The target is the ribonuclease P protein component from Clostridia.

Target sequence: MRYGVLCENHLYNKVFSARKKAGGKTVVVYYLKDLKANKLRKANPMKEKINRMGISVSKKNGGAVKRNRAKRIIREAYRQIESERPLKKGNLIVILAREGIGGAKMQDVKRDLFRSFERLELFL

Starting nanobody, numbered sequentially along its chain: QVQLVESGGALVQPGGSLRLSCAASGFISDYVVMRWYRQAPGKEREWVAYILAFLDRTSYEDSVKGRFTISRDDARNTVYLQMNSLKPEDTAVYYCAKDPDTEDYGDDLSWGQGTQVTVSS

Predicted starting complex, target first:
Amino acid sequence: MRYGVLCENHLYNKVFSARKKAGGKTVVVYYLKDLKANKLRKANPMKEKINRMGISVSKKNGGAVKRNRAKRIIREAYRQIESERPLKKGNLIVILAREGIGGAKMQDVKRDLFRSFERLELFL
Amino acid sequence: QVQLVESGGALVQPGGSLRLSCAASGFISDYVVMRWYRQAPGKEREWVAYILAFLDRTSYEDSVKGRFTISRDDARNTVYLQMNSLKPEDTAVYYCAKDPDTEDYGDDLSWGQGTQVTVSS
């Protein structure tokens, strides 16, 4: 895993306060610079920055089984993209599952996520 | 292109309440974040609150938390800011803002023209 898991609700709120986003039929991507990661790098330049990634789902995505499936395929799509193309580091990234994810396969999500990362200039 | 018009600003006494409205000219998807900002005289515009309706998620700047409530009425294409326990420090022009649609790229908010709130004894 080349990213930290975003667990804190207040950080999700902060990322959604950010203005930059891009999406497709299956997902929307929000991101924000992780100011804490930048401060740690300035204090110790030898420490490598990481991204922290979180996934948001809603009752509109369906019941618990469908929401867990959405999270699983988003994680796998993210992992495959990250392994194929390096991402810029030091960001908080939140991936929101859209209603259209219910009928999608991992490859559909990967396509939307890849295009979103391109639009947001998140690749190295 | 959706236009935003704020209303409801007024002169109120400290401790009073006020409800601001932000009427949109058309449909706004519940995936689109809607926001309130404010700008006091001689200050930079500052974020106050947002609502992301798809997730039932709201958030507030610390100084207004517990006193202000953002809400959204999709049937009326309107976002509200309920302001309670108003203080002189809340005096500002209040702006409604809309994030870009999910199919758009960028960080350019769509802004209303603002509504003046004055809290004075």

All structures and changes in binding described here are computed predictions, not measurements.

## Round 1: T102G

Suppose T102G were present in CDR3. Would the nanobody become a poorer binder?

Prediction: Yes, a poorer one. Binder T102 rests against target V28, and with glycine the binder has no reliable placement. Losing that packing, or loosening the loop, may be the cost in this setting. The starting design remains the running best.

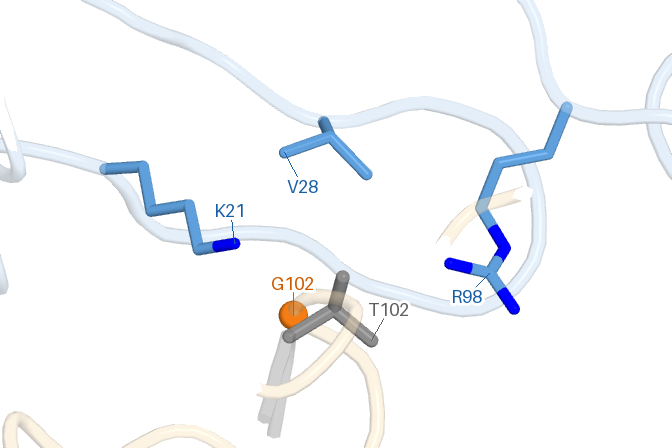
T102G near target K21, V28 and R98, with the old side chain in gray, the new in orange and target residues in blue. Here and below, any dashes link polar atoms that lie close in one sampled model; only those that persist from model to model count as bonds in the text.

## Round 2: R35T

Does R35T in CDR1 bring about stronger binding than that of the running best?

Prediction: No, binding weakens greatly. Binder R35 hydrogen-bonds to the backbone of target F16, S17 and A18 and leans on S17. The variant's pose is uncertain, but threonine is probably too short to replace arginine, whose tip can donate hydrogen bonds to several carbonyls at once.

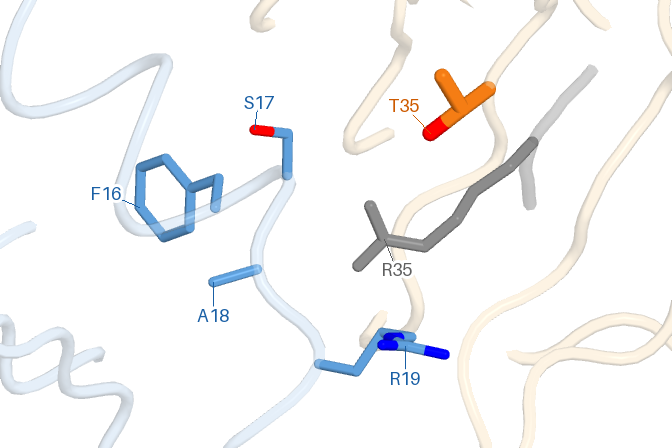
R35T beside target F16, S17, A18 and R19.

## Round 3: R57T

Is it true that R57T in CDR2 would leave binding unaffected?

Prediction: No, binding would drop sharply. Binder R57 hydrogen-bonds to target N9 and N13 and lies against F16, all along one helix. No dependable pose emerges with threonine, which plausibly lacks the reach to span these residues.

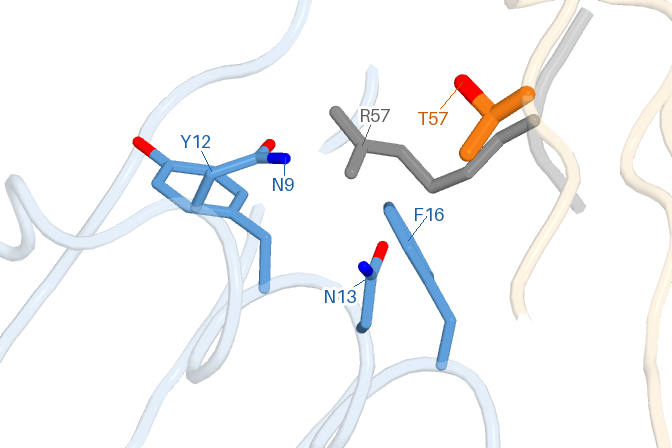
R57T beside target N9, Y12, N13 and F16.

## Round 4: V33Y and R57Y

What is the verdict on V33Y with R57Y: a help, a hindrance, or neither?

Prediction: A large hindrance. Binder V33, in CDR1, only grazes target F16, K21 and Y30, while R57 bonds to the target's asparagines. Tyrosine might crowd the first site or fail to reproduce the bonds at the second. With an uncertain pose and paired changes, neither can be singled out.

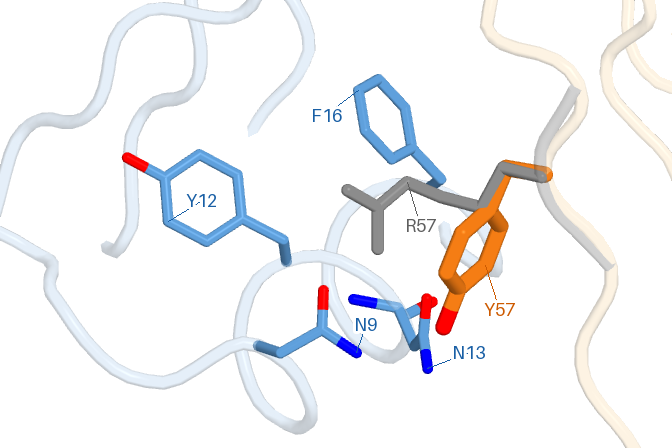
R57Y, with the variant laid onto the earlier design's pose, near target N9, Y12, N13 and F16.

## Round 5: R35M and Y105V

Is binding better after R35M and Y105V, or not?

Prediction: It is far worse. Binder Y105, in CDR3, hydrogen-bonds to the backbone of target R119 and contacts R119 and L120. Valine lacks its ring and hydroxyl, and methionine cannot donate the hydrogen bonds of binder R35. Either loss could matter, and the variant has no trustworthy pose.

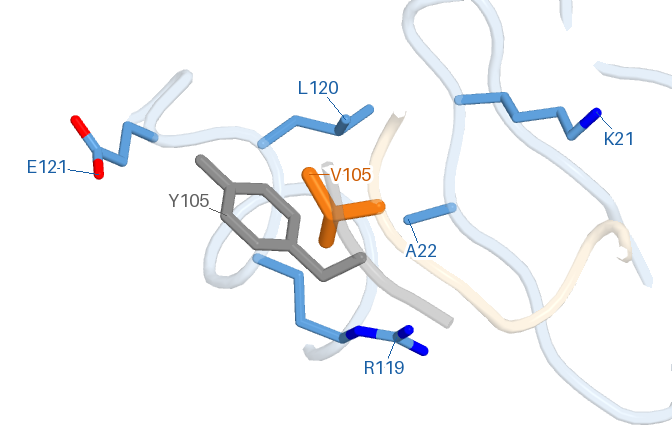
Y105V near target K21, A22, R119, L120 and E121.

## Round 6: R57I

Should we expect R57I to boost binding?

Prediction: No, expect a steep decline. Isoleucine could in principle cover target F16, but its side chain cannot hydrogen-bond to N9 or N13 as arginine does. Its placement is unresolved, though the result suggests that a short, greasy branch is not enough here.

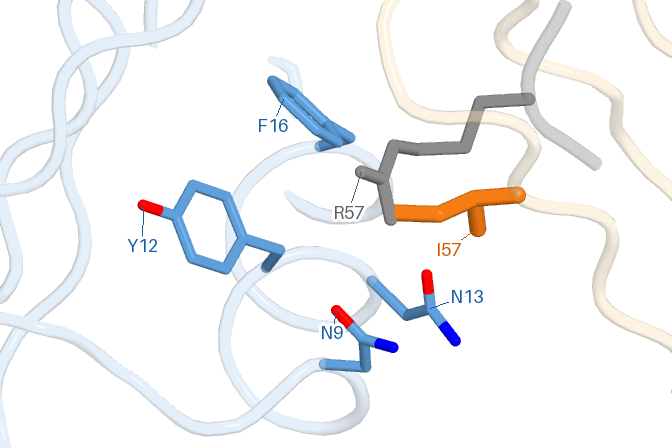
R57I beside target N9, Y12, N13 and F16.

## Round 7: D107Y

Suppose CDR3 carried D107Y. Would this be a poorer binder?

Prediction: No, about as good as before. Both residues use their backbone to hydrogen-bond to target R19, which may explain the tolerance. Aspartate's packing against target R19 and K20 goes, while binder D99 meets target K21 and binder E103 forms a salt bridge with target R98. The change is not kept.

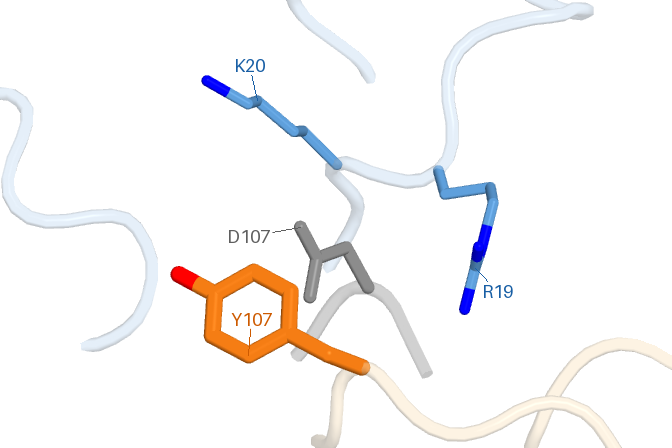
D107Y beside target R19 and K20.

## Round 8: Y31W

Does Y31W in CDR1 give stronger binding than the running best has?

Prediction: No, binding weakens. Binder Y31 bonds through its backbone to target Y30, rests on R98 and hydrogen-bonds to the backbone of E99. Tryptophan cannot be placed with confidence, and its larger ring system may fit this space poorly.

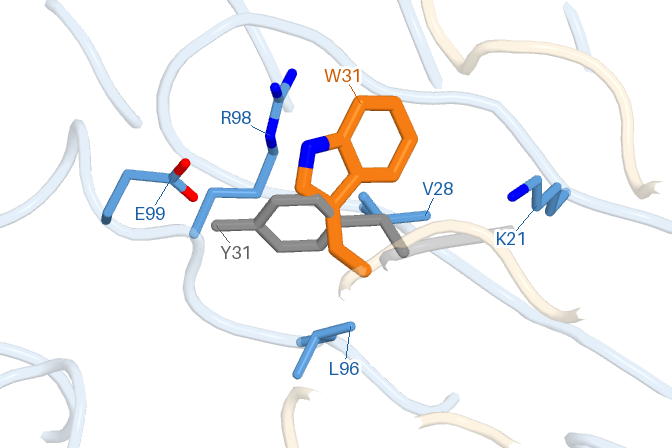
Y31W among target K21, V28, L96, R98 and E99.

## Round 9: V32E

Is it true that V32E in CDR1 would leave binding unaffected?

Prediction: Yes, essentially unaffected. Like valine, glutamate only brushes target K21, forming no salt bridge despite the opposite charge. Gains and losses elsewhere appear to cancel: for example, binder W47 picks up packing against target S17 as binder R35 gives it up. Valine stays.

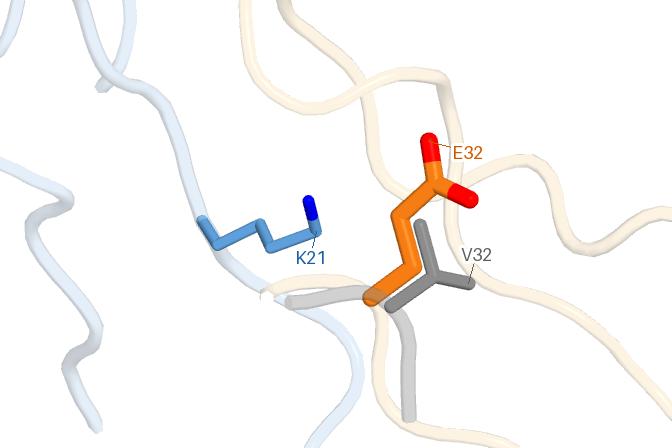
V32E beside target K21.

## Round 10: Y31F and L55F

Are Y31F and L55F together a help, a hindrance, or neither?

Prediction: Neither, really. Binder F31 gives up tyrosine's hydrogen bonds and lies against target V28, L96, A97 and R98. In CDR2, F55 keeps leucine's contacts with target S56 and L96 but trades F16 for V57 and S58. Among other shifts, binder R35 loses its bonds to target S17 and A18. New packing may offset lost hydrogen bonds, and neither change is kept.

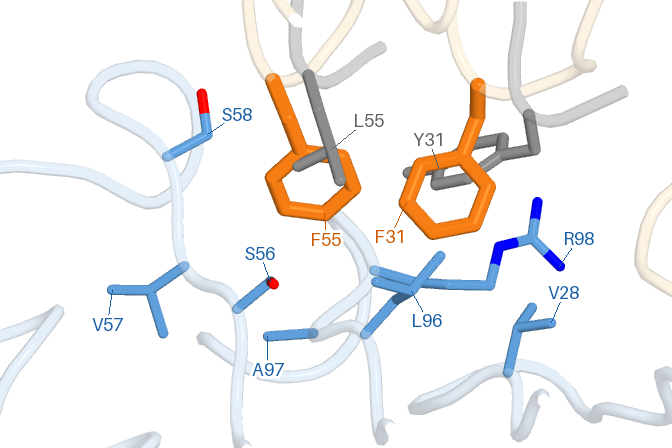
L55F and Y31F among target V28, S56, V57, S58, L96, A97 and R98.

## Round 11: D99W

Is binding better after D99W in CDR3, or not?

Prediction: It is much worse. Binder D99 makes only glancing contact with target A18, R19 and K21, yet tryptophan leaves the complex without a reliable pose. The ring may be too bulky, or a negative charge may matter beside this basic stretch. Light contact need not mean spare room.

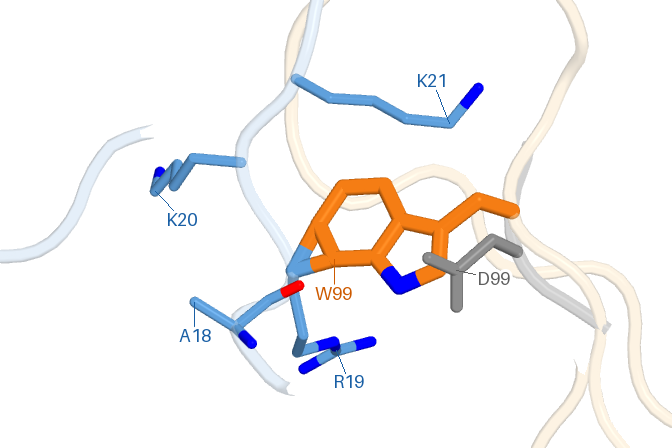
D99W near target A18, R19, K20 and K21.

## Round 12: E103R

Should we expect a boost from E103R in CDR3?

Prediction: No, expect no change. Binder E103 scarcely reaches target R119. Arginine gains a hydrogen bond to it through the binder's backbone, but also brings positive charge close to target R98. The two effects may balance, and glutamate stays.

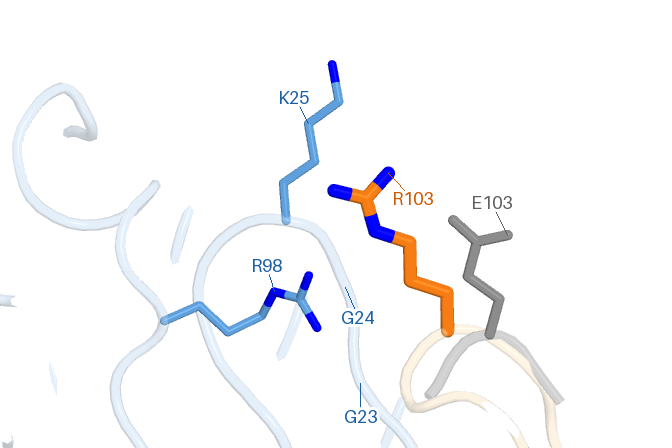
E103R near target G23, G24, K25 and R98.

## Round 13: R57L

Suppose R57L were present. Would the binder be poorer for it?

Prediction: Yes, far poorer. Leucine offers no polar group to replace arginine's bonds to target N9 and N13, and its pose is uncertain. Since threonine and isoleucine fare similarly, this site seems to need length and hydrogen bonding together.

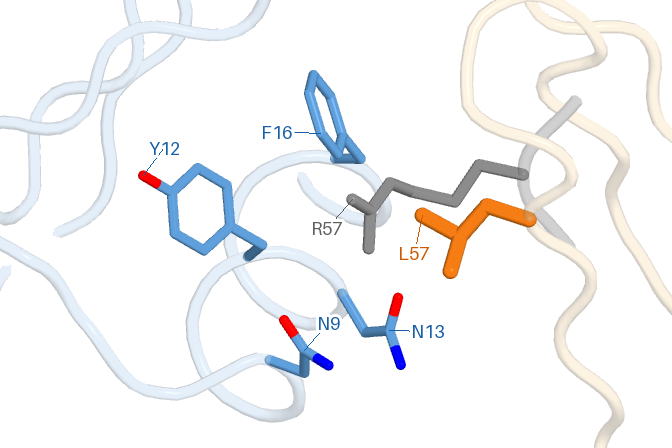
R57L beside target N9, Y12, N13 and F16.

## Round 14: T58V

Does T58V in CDR2 strengthen binding over the running best?

Prediction: No, binding roughly matches it. Binder T58 just skims target N13, and the similarly sized valine has no steady target contact, so the hydroxyl seems dispensable. A salt bridge appears between binder E103 and target R98 without evident benefit. The starting design is still the running best.

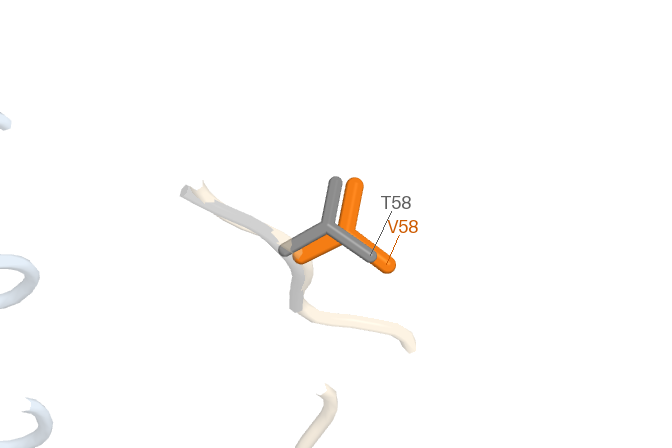
T58V, with no target residue close enough to be drawn.

## Round 15: D99M and Y105M

Is it true that D99M with Y105M would make no difference to binding?

Prediction: No, binding would fall a long way. The pair removes an acid near target R19 and K21, along with the tyrosine that engages target R119 and L120. Methionine supplies neither charge nor hydroxyl, but no reliable pose emerges, and the two effects cannot be separated.

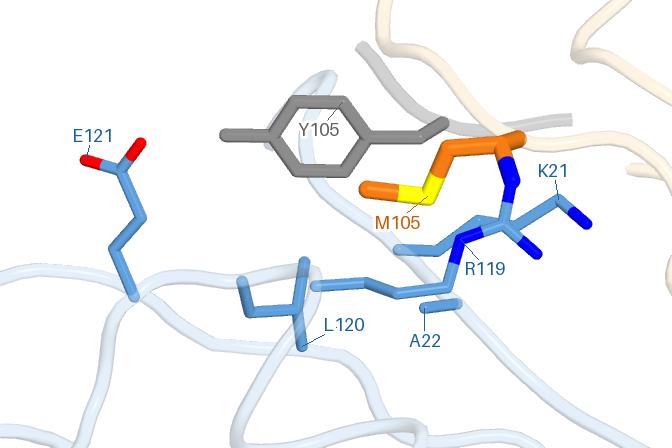
Y105M near target K21, A22, R119, L120 and E121.

## Round 16: V33I and Y50F

What is your verdict on V33I with Y50F: a help, a hindrance, or neither?

Prediction: A help. Binder I33 settles against target F16 and Y30, which valine only grazes. In CDR2, F50 loses tyrosine's hydrogen bonds to target N13 but still covers N13, F16 and S17. Binder E103 gains a salt bridge with target R98, while binder D107 leaves target K20.

Closer nonpolar packing around target F16 is a plausible cause, although neither change is tested alone. Both enter the running best.

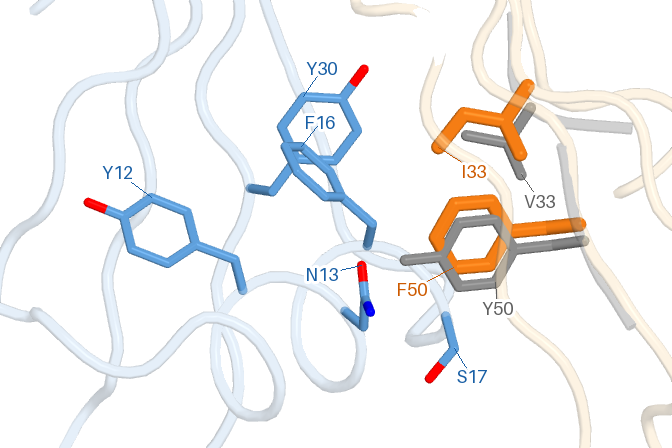
Y50F and V33I among target Y12, N13, F16, S17 and Y30.

## Round 17: F54A

Is binding better after F54A in CDR2, or not?

Prediction: Better, yes. Alanine gives up the ring's contacts with target S58, K60, L96 and E99 but keeps the hydrogen bond from its own backbone to S58. Binder L52 now reaches target L96, and binder Y31 bonds to target N61 instead of the E99 backbone. Removing bulk may let these neighbors seat more comfortably. F54A is carried forward.

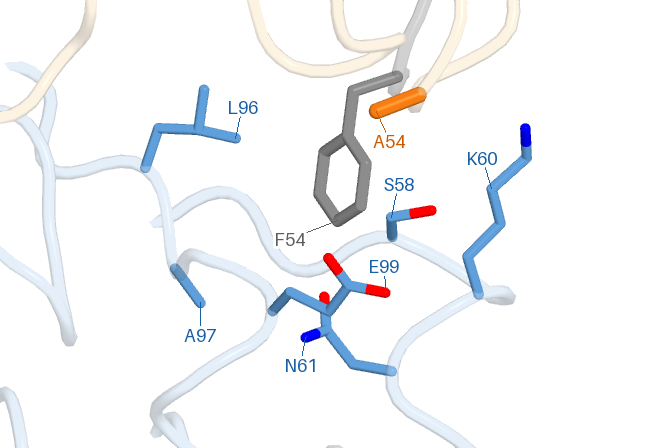
F54A among target S58, K60, N61, L96, A97 and E99.

## Round 18: T102G

Should we expect T102G to boost binding of the present running best?

Prediction: Yes, a boost is likely. Here binder T102 makes backbone hydrogen bonds with target G23 and G24, and both bonds to and rests on R98. Glycine bonds to R98 through its backbone, and binder Y105 now lies against target G23, pairing backbone to backbone. Binder R35 loses its bond to target A18 and nears the like charge of K21, while binder P100 loses its bond to that lysine.

The same change hurts in round 1, where threonine has different contacts. Glycine's flexibility may pay only once the loop sits differently. It is kept.

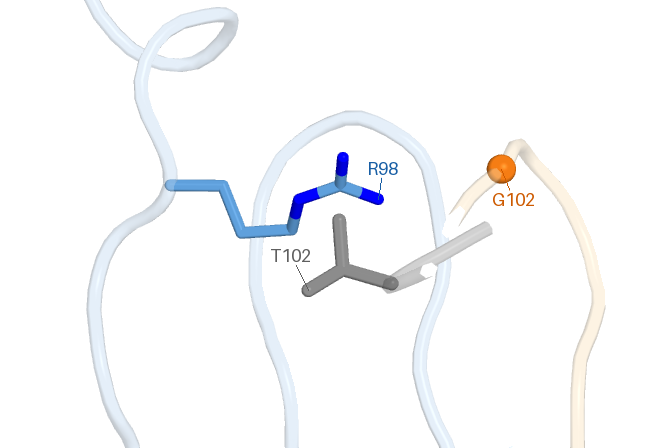
T102G near target R98, with the old binder laid onto the new pose.

## The resulting design

The best design overall carries V33I, Y50F, F54A and T102G. It has a confidently modelled interface and is predicted to bind far better than the start.

Final sequence: QVQLVESGGALVQPGGSLRLSCAASGFISDYVIMRWYRQAPGKEREWVAFILAALDRTSYEDSVKGRFTISRDDARNTVYLQMNSLKPEDTAVYYCAKDPDGEDYGDDLSWGQGTQVTVSS

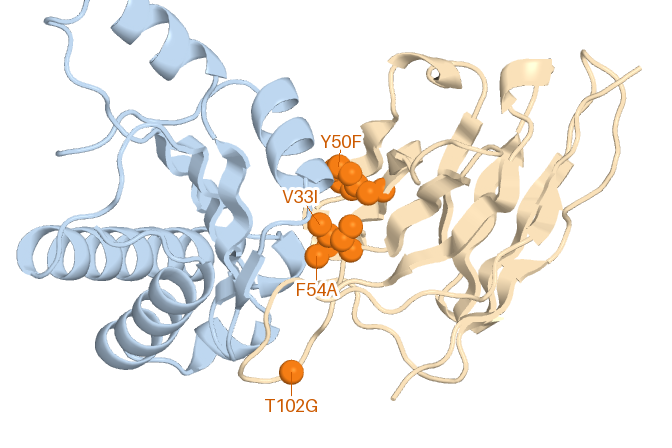
The whole final complex, with the target in pale blue, the binder in pale orange and side chains that differ from the start as orange spheres.

## What does this target want from a binder?

The predictions favor arginine at binder positions 35 and 57, the first bonding to the backbone of target F16 and S17, the second to target N9 and N13. Every variant replacing either fares far worse. They also favor nonpolar cover around target F16, supplied by binder I33, F50, L52 and L55.

At binder position 54, alanine is preferred to phenylalanine, and at 31, tyrosine to tryptophan. In CDR3, the models favor keeping D99, which ends in a salt bridge with target K21, and probably Y105, though it is never changed alone. Glycine at 102 is favored only in the design that already carries the other retained changes.

The predictions argue against trading either arginine for a shorter or nonpolar side chain, and against tryptophan at binder positions 31 and 99. The changes tried at 32, 58, 103 and 107 are tolerated but bring no predicted gain.